Biochemist: An aspartate in a loop puts a negative charge beside a largely nonpolar helical patch on our target, a bacterial ferritin-like domain-containing protein. The binder is a nanobody, and both chains are numbered sequentially.

Target: MLRPLPGSEPARVLGLLDAFQAAEWAGAEAIGRWIVACADVRLRGGLRVIRARDRRHAALAEARLRSLGGVPGARPSRDLAALCGVVADPGVSDRSKLALLLGRLPAGEDARLGELVRGAQGDAETQALLETIVDDERASLRWLRRMRDALEREGA

Starting nanobody: QVQLVESGGGLVRPGGSLRLSCAASGSTDDIASMGWYRQAPGKQRELVARIIMGILEEYADSVKGRFTISRDNAKNAVYLQMNSLKPEDTAVYYCNAKQYSTPDQTYWGQGTQVTVSS

The predicted pose of the binder on its target:
């Protein structure tokens, strides 16, 4: 199957979906490892919800990619792969994982999510899908900030 | 492969200071953390301090407020400033680096002796 030329609207949407599904699968896998190592019951429960969300988003993006004639093939960026590695590492504390995620992700991640939605301009179905995913991702980030703040107050 | 070269250990009186240095060379792309562990005779190797992804610093409780880790990203080097040294800080100090790859890779320096005694 031939992919559209780079820079065309269809090729741009395929590239966005491919990169997004790869990132979401990698993140969900890292969170799965974190759940096994997680000491705090509240955090572990929320991580299960977030992992399920991320897996659903990954599956939806992958399905959309395939429906448009694309094939999943992207790998996470170098920075995301390193972050996933830290999150998955049982030798890194929950507090440190939260601090790193929230220190690396805050305004930059909100901007990245907005750029994903805008990058799907001209494909209303993909754009609507991404908008729904963005709302879920923002809810996950707000929850993680509350957990970080709670653990910081408790000295853990 | 990554090679870690350490320097700065030695003998110092209680209350004194030392600065350890560790430089990484080789395939240093994707080093996600660098830091220091130590091992005293008869004890397990323990984390002293590390920098994760260039921004997050972690310290063992026993060294907080006395030790400061820092990183020079351009040189792929990490430093440990050790102040107010105590006899219980006596140990071999090992530089450590970690890459999250497939499979994960962990690298250790040769170790440098720090002895704090009168």
């Amino acid at each position: 199957m031939l992919r559209p030329l780079p820079g065309s609207e269809p090729a741009r949407v395929l590239g966005l979906l491919d990169a997004f599904q790869a990132a979401e699968w990698a993140g969900a896998e890292a969170i799965g490892r974190w759940i096994v190592a997680c000491a705090d019951v509240r955090l572990r429960g929320g991580l299960r919800v977030i992992r399920a969300r991320d897996r659903r988003h990954a599956a939806l993006a992958e399905a959309r990619l395939r429906s448009l004639g694309g094939v999943p093939g992207a790998r996470p960026s170098r920075d995301l792969a390193a972050l996933c590695g830290v999150v998955a590492d049982p030798g890194v504390s929950d507090r440190s994982k939260l601090a790193l995620l929230l220190g690396r992700l805050p305004a930059g991640e909100d901007a990245r999510l907005g750029e994903l939605v805008r990058g799907a301009q001209g494909d209303a179905e993909t754009q609507a899908l991404l908008e729904t995913i963005v709302d879920d991702e923002r809810a996950s980030l707000r929850w993680l900030r509350r957990m970080r703040d709670a653990l910081e107050r408790e000295g853990a | 492969q990554v090679q870690l070269v350490e320097s700065g250990g030695g003998l110092v009186r209680p209350g004194g200071s030392l600065r350890l240095s560790c430089a990484a060379s080789g395939s240093t792309d994707d080093i996600a953390s660098m830091g220091w562990y130590r091992q005293a005779p008869g004890k397990q190797r323990e984390l002293v301090a590390r920098i994760i992804m260039g921004i997050l610093e972690e310290y063992a409780d026993s060294v907080k407020g006395r030790f400061t880790i820092s990183r020079d990203n351009a040189k792929n080097a990490v430093y440990l400033q050790m102040n107010s040294l105590k006899p219980e800080d006596t140990a071999v100090y090992y530089c450590n680096a970690k890459q999250y790859s497939t499979p994960d890779q962990t690298y250790w320096g040769q170790g440098t002796q720090v002895t704090v005694s009168s």

Structural biologist: That aspartate is the target's Asp89. All structures and binding effects here are model predictions, not experimental findings. Each mutant is compared with the baseline, the best design so far. Swaps are in the nanobody, and the residues they touch are the target's.

Biochemist: What does p.Ile52Lys do? In CDR2, Ile52 rests against Val86.

Structural biologist: It is a large predicted loss, with no reliable pose. A charge probably sits poorly against that nonpolar valine.

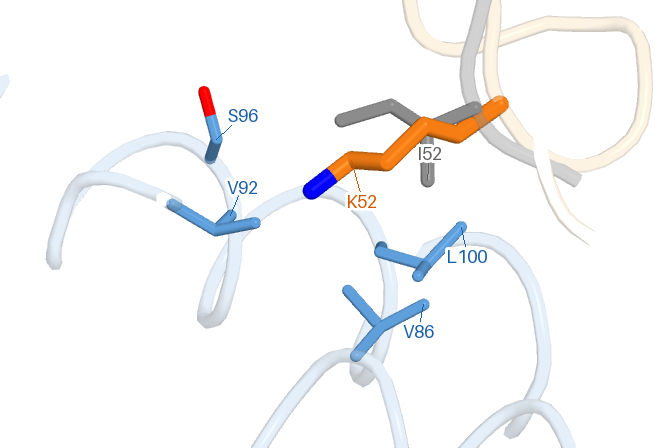
p.Ile52Lys overlaid on the baseline pose near Val86 and Leu100, with the old side chain gray, the new orange and target residues blue. In every panel, a dashed line is a polar contact in that particular model; the text counts only contacts that most of the models share.

Biochemist: And p.Asp29Glu, p.Leu56Ile and p.Tyr100His? Asp29 grazes Arg78, and Leu56 touches Ser96. In CDR3, Tyr100 lies against Gly85, Val86 and Asp89, hydrogen-bonding to the aspartate.

Structural biologist: This mutant badly underperforms in silico. Glu29 still grazes Arg78, and Ile56 shifts to the target's Leu100. His100 keeps the packing but loses the hydrogen bond, which may contribute.

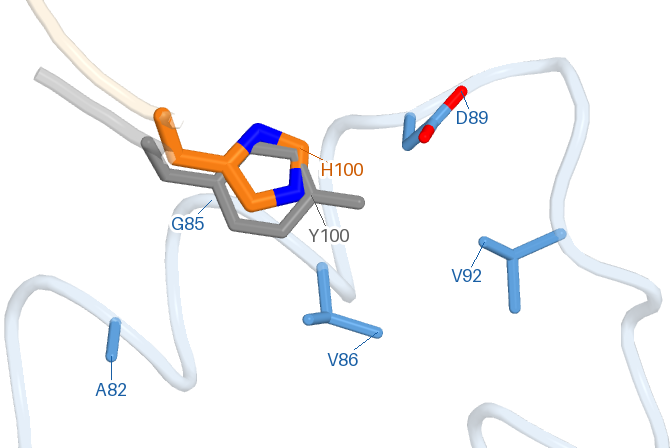
p.Tyr100His beside Gly85, Val86 and Asp89.

Biochemist: Take p.Thr28Val, p.Asp29Ser and p.Met53Leu. In CDR1, Thr28 has no stable partner and Asp29 skims Arg78, while Met53 covers Ala82, Leu83, Val86 and Leu100.

Structural biologist: The mutant is more likely to bind, by the model, and becomes the baseline. Val28 and Ser29 make no lasting contact, and Leu53 keeps all but Leu100. A less flexible hydrophobe may suit the patch, but no swap can be credited individually.

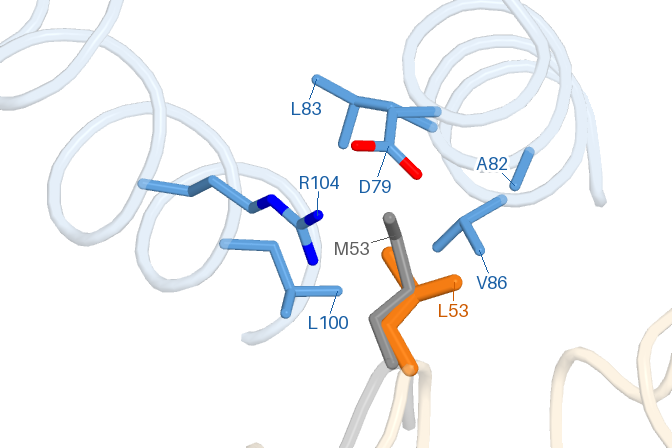
p.Met53Leu among Ala82, Leu83, Val86 and Leu100.

Biochemist: What about p.Asp30Glu and p.Lys98His? Asp30 forms a salt bridge with Arg78, and Lys98 with Asp89.

Structural biologist: They are computed to be unfavorable. Both bridges go: Glu30 has no stable partner, and His98 only brushes Asp89. Glutamate's length and histidine's mostly neutral ring are plausible causes.

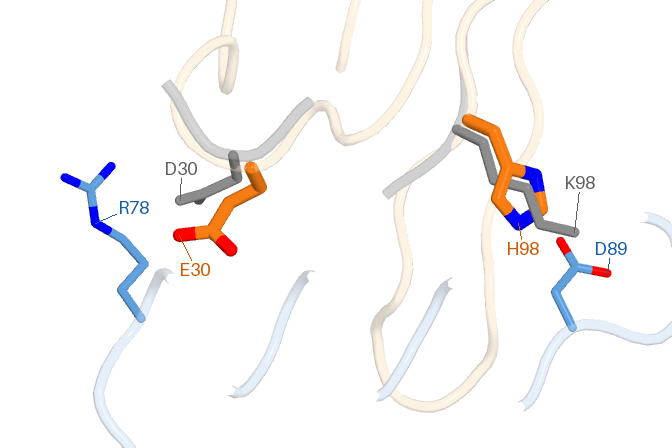
p.Asp30Glu and p.Lys98His with Arg78 and Asp89.

Biochemist: Consider p.Arg50Glu, p.Ile55Glu and p.Tyr100Phe. Arg50 hydrogen-bonds to Gly91's backbone, Ile55 touches the target's Leu100, and Tyr100 bonds to Asp89.

Structural biologist: The set is predicted to be very harmful, and no convincing pose emerges. It removes two hydrogen-bond donors and puts charge at a nonpolar contact, any of which could matter.

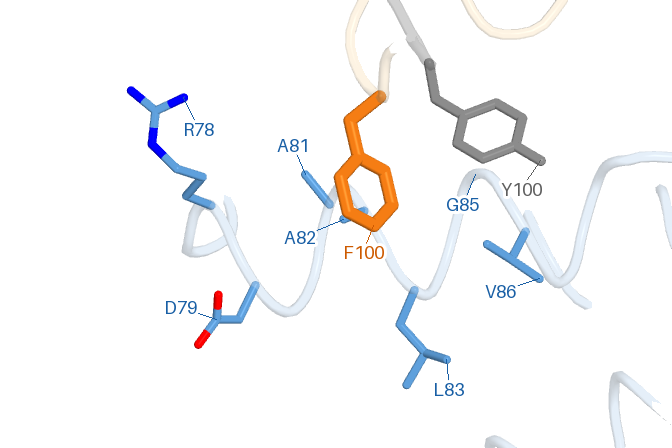
p.Tyr100Phe overlaid on the baseline pose near Ala82, Gly85 and Val86.

Biochemist: How about p.Arg50Phe, p.Ile52Met and p.Lys98Leu? Arg50 holds Gly91, Lys98 pairs with Asp89, and Ile52 now touches Val86, Val92 and Leu100.

Structural biologist: That mutant is far less likely to bind, by the model, and its placement is uncertain. Hydrocarbon side chains presumably cannot replace two polar links to the target's loop.

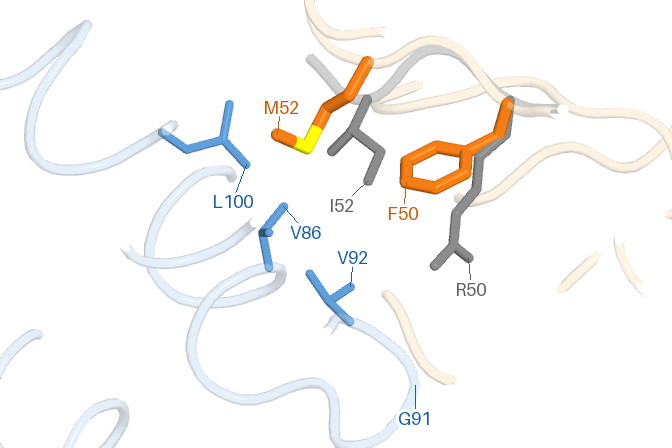
p.Ile52Met and p.Arg50Phe overlaid on the baseline pose near Val86, Gly91 and Val92.

Biochemist: And p.Leu56Pro, p.Glu58Asp and p.Tyr100Asn? Leu56 meets Ser96 and Leu100, Glu58 hydrogen-bonds to Ser96, and Tyr100 spans Gly85, Val86 and Asp89.

Structural biologist: A large predicted loss follows, without a dependable pose. Proline may distort CDR2, and the two shorter side chains may fall short of their partners.

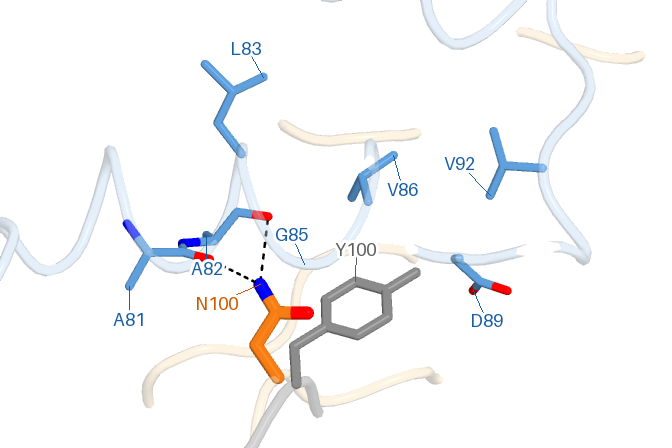
p.Tyr100Asn near Gly85, Val86 and Asp89.

Biochemist: Suppose p.Tyr100Asn comes with p.Arg50Lys and p.Leu56Val, where the old residues touch Asp89, Gly91, and Ser96 with Leu100, respectively.

Structural biologist: The combination is computed to be strongly unfavorable. Lys50 and Val56 keep those contacts, and Glu58 adds bonds to Ser93. Asn100, however, leaves Val86 and Asp89 and merely skims Ala81, Ala82 and Gly85, making it the likeliest cause.

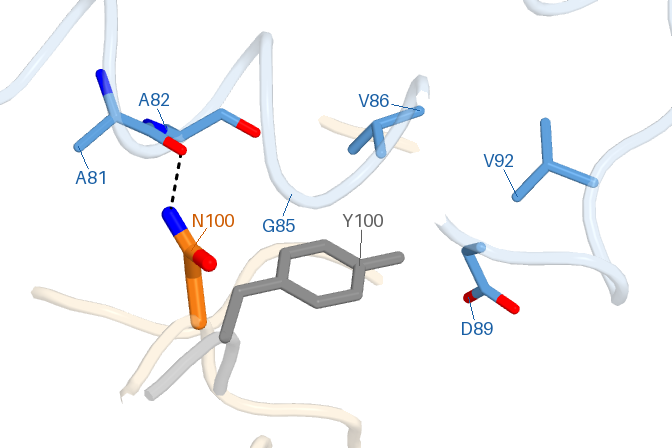
p.Tyr100Asn with Ala81, Ala82, Gly85 and Asp89.

Biochemist: What of p.Leu53Phe, p.Ile55Leu and p.Tyr100Phe? Leu53 covers Ala82, Leu83 and Val86, Ile55 meets the target's Leu100, and Tyr100 bonds to Asp89.

Structural biologist: They underperform severely in silico, yielding no trustworthy pose. All stay hydrophobic, so altered shape or the missing hydroxyl could be responsible.

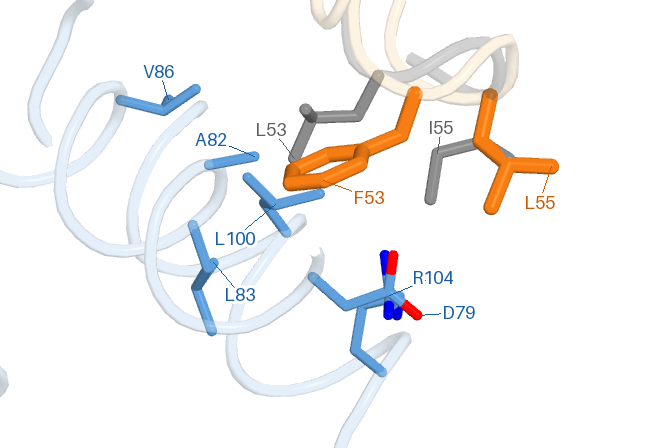
p.Leu53Phe and p.Ile55Leu near Leu83, Val86 and Leu100.

Biochemist: Take p.Arg50Ile alone, at the hydrogen bond to Gly91.

Structural biologist: It is predicted to be very harmful. Ile50 makes no lasting contact. Its side chain cannot donate to a backbone carbonyl, which suggests that this bond matters.

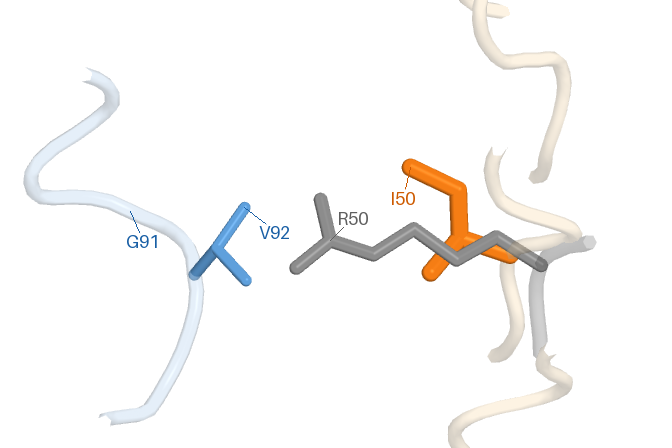
p.Arg50Ile beside Gly91 and Val92.

Biochemist: And p.Tyr100Trp alone, where tyrosine lies against Gly85, Val86 and Asp89?

Structural biologist: Binding becomes far less likely, by the model, and the pose is unresolved. Aromaticity is apparently insufficient: tryptophan is bulkier and places its hydrogen-bond donor differently.

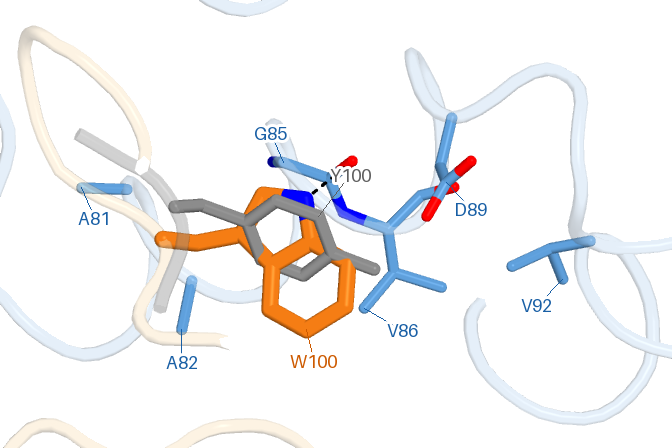
p.Tyr100Trp near Gly85, Val86 and Asp89.

Biochemist: What about p.Leu56Val alone? Leu56 rests on Ser96 and Leu100.

Structural biologist: It brings a predicted gain and joins the baseline. Val56 keeps both and adds the target's Ala99, while Ile55 reaches Arg104 and Glu58 bonds to Ser93. The smaller side chain may let CDR2 settle closer, so it probably did not cause the earlier loss with Lys50 and Asn100.

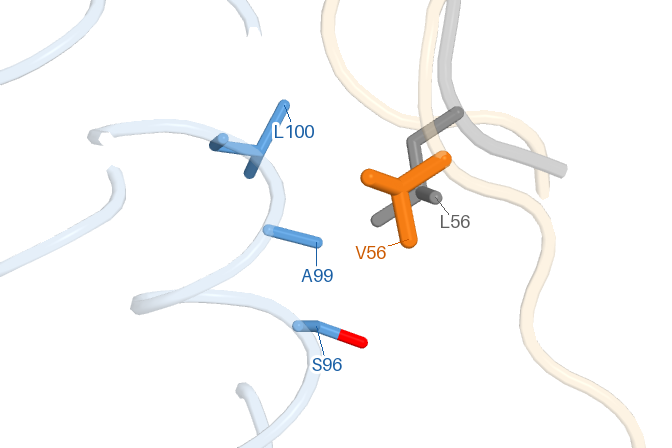
p.Leu56Val against Ser96, Ala99 and Leu100.

Biochemist: Consider p.Ser33Ile and p.Gln99Thr. Neither old residue contacts the target consistently.

Structural biologist: The pair outperforms the baseline in silico and is carried forward. Ile33 just brushes Val92, and Thr99 has no stable partner. Ile52 loses Val92, and Glu58 loses its bond to Ser93's backbone. These contacts don't explain the gain.

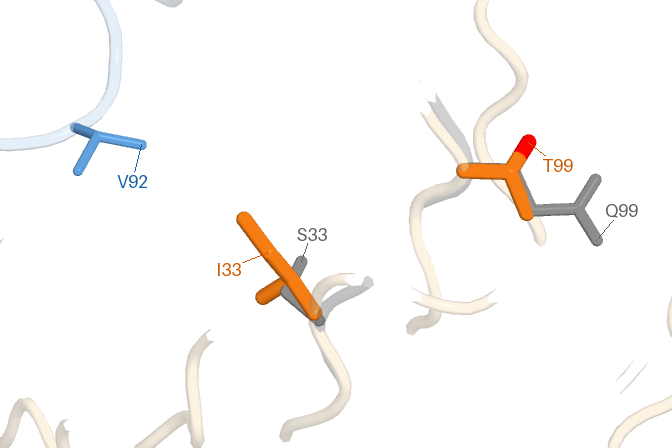
p.Ser33Ile and p.Gln99Thr with Val92.

Biochemist: How about p.Gln105Thr and p.Thr106Asp, at CDR3 positions without stable target contacts?

Structural biologist: They are predicted to be harmless but no real help, so the baseline stays. Neither new residue engages the target, which probably explains the tolerance.

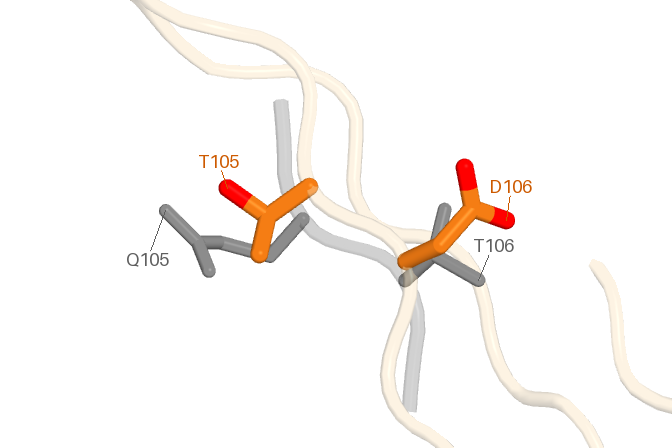
p.Gln105Thr and p.Thr106Asp, with no target residue close enough to draw.

Biochemist: And p.Arg50Pro with p.Leu53Phe? Arg50 bonds to Gly91, and Leu53 now covers Ala82, Leu83, Val86 and Leu100.

Structural biologist: The result is a large predicted loss, with no credible pose. Proline removes the donor and may disturb the strand. Phenylalanine might crowd the helix, but it never appears alone.

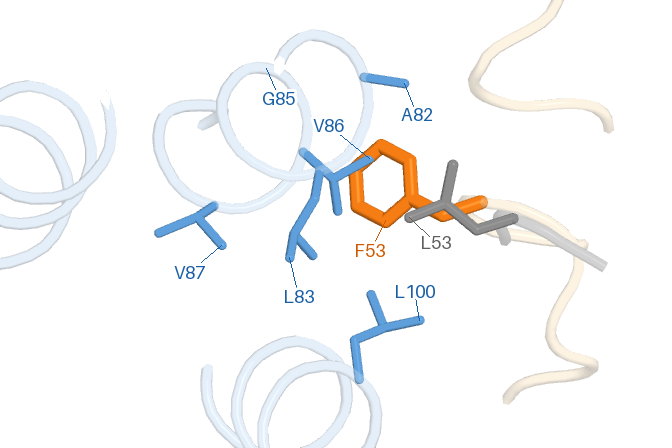
p.Leu53Phe overlaid on the baseline pose near Ala82, Leu83, Val86 and Leu100.

Biochemist: Take p.Ile33Leu, p.Glu58Asp and p.Tyr100Phe. Ile33 grazes Val92, Glu58 bonds to Ser93 and Ser96, and Tyr100 to Asp89.

Structural biologist: These conservative swaps are computed to be highly unfavorable, and the pose is unreliable. A shorter acid and a missing hydroxyl could weaken hydrogen bonding at two places at once.

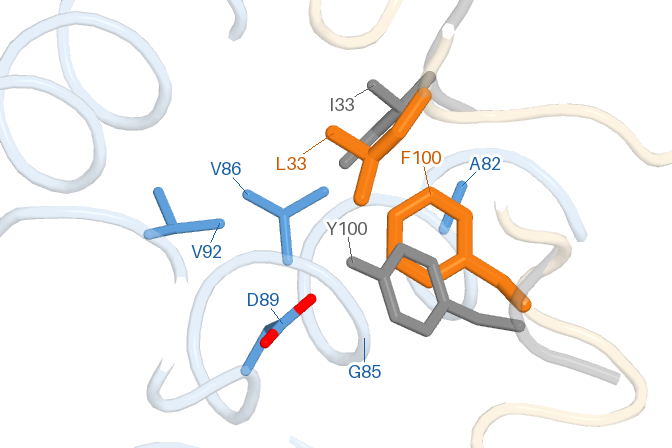
p.Tyr100Phe and p.Ile33Leu near Val86, Asp89 and Val92.

Biochemist: What do p.Ala32Thr, p.Ile33Glu and p.Ile55Ala do? Ala32 skims Val86, and Ile33 skims Val92. Ile55 lies against Leu100 and Arg104, its backbone bonding to the arginine.

Structural biologist: The mutant falls far short of the baseline in silico. Thr32 packs against Ala82 and Val86, but Glu33 sits near the like-charged Asp89, and Ala55 only brushes Leu100. The nanobody's Tyr100 also slips off Gly85 and Val86. Repulsion and lost packing probably both contribute.

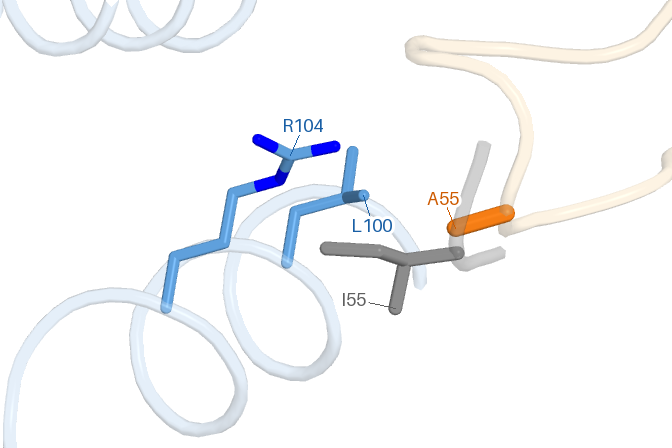
p.Ile55Ala with Leu100 and Arg104.

Biochemist: Which design is best overall?

Structural biologist: The one carrying p.Thr28Val, p.Asp29Ser, p.Ser33Ile, p.Met53Leu, p.Leu56Val and p.Gln99Thr. It is far more likely to bind than the start, by the model, and its interface is confidently predicted. In that structure, Ser29 hydrogen-bonds to Arg78, and Asp30's salt bridge no longer appears.

Final nanobody: QVQLVESGGGLVRPGGSLRLSCAASGSVSDIAIMGWYRQAPGKQRELVARIILGIVEEYADSVKGRFTISRDNAKNAVYLQMNSLKPEDTAVYYCNAKTYSTPDQTYWGQGTQVTVSS

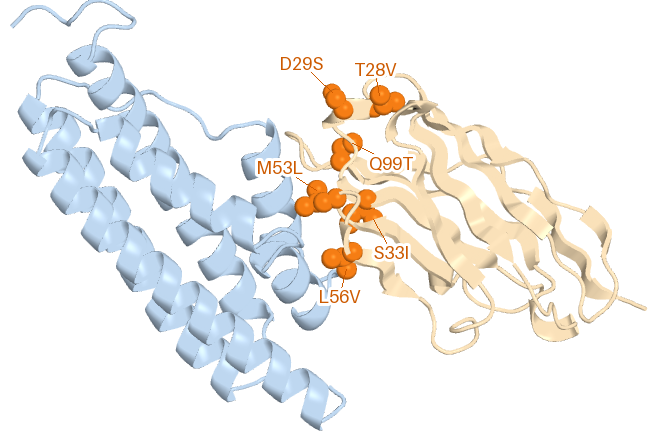
The final complex, target pale blue and nanobody pale orange, with side chains that differ from the start as orange spheres.

Biochemist: So what does this target want from a binder?

Structural biologist: The predictions favor aliphatic side chains in CDR2: Ile52, Leu53, Ile55 and a compact Val56, covering the target's helical patch around Val86 and Leu100. Around it they favor polar groups with the right reach: Arg50 to Gly91's backbone, Glu58 to Ser93 and Ser96, and Lys98 and Tyr100 to Asp89. Every mutant replacing Arg50 or Tyr100 is a large predicted loss, though only p.Arg50Ile and p.Tyr100Trp isolate those positions. The predictions argue against a charge at position 52 and, less directly, against an acid near Asp89, a trimmed Ile55 or shortened polar side chains.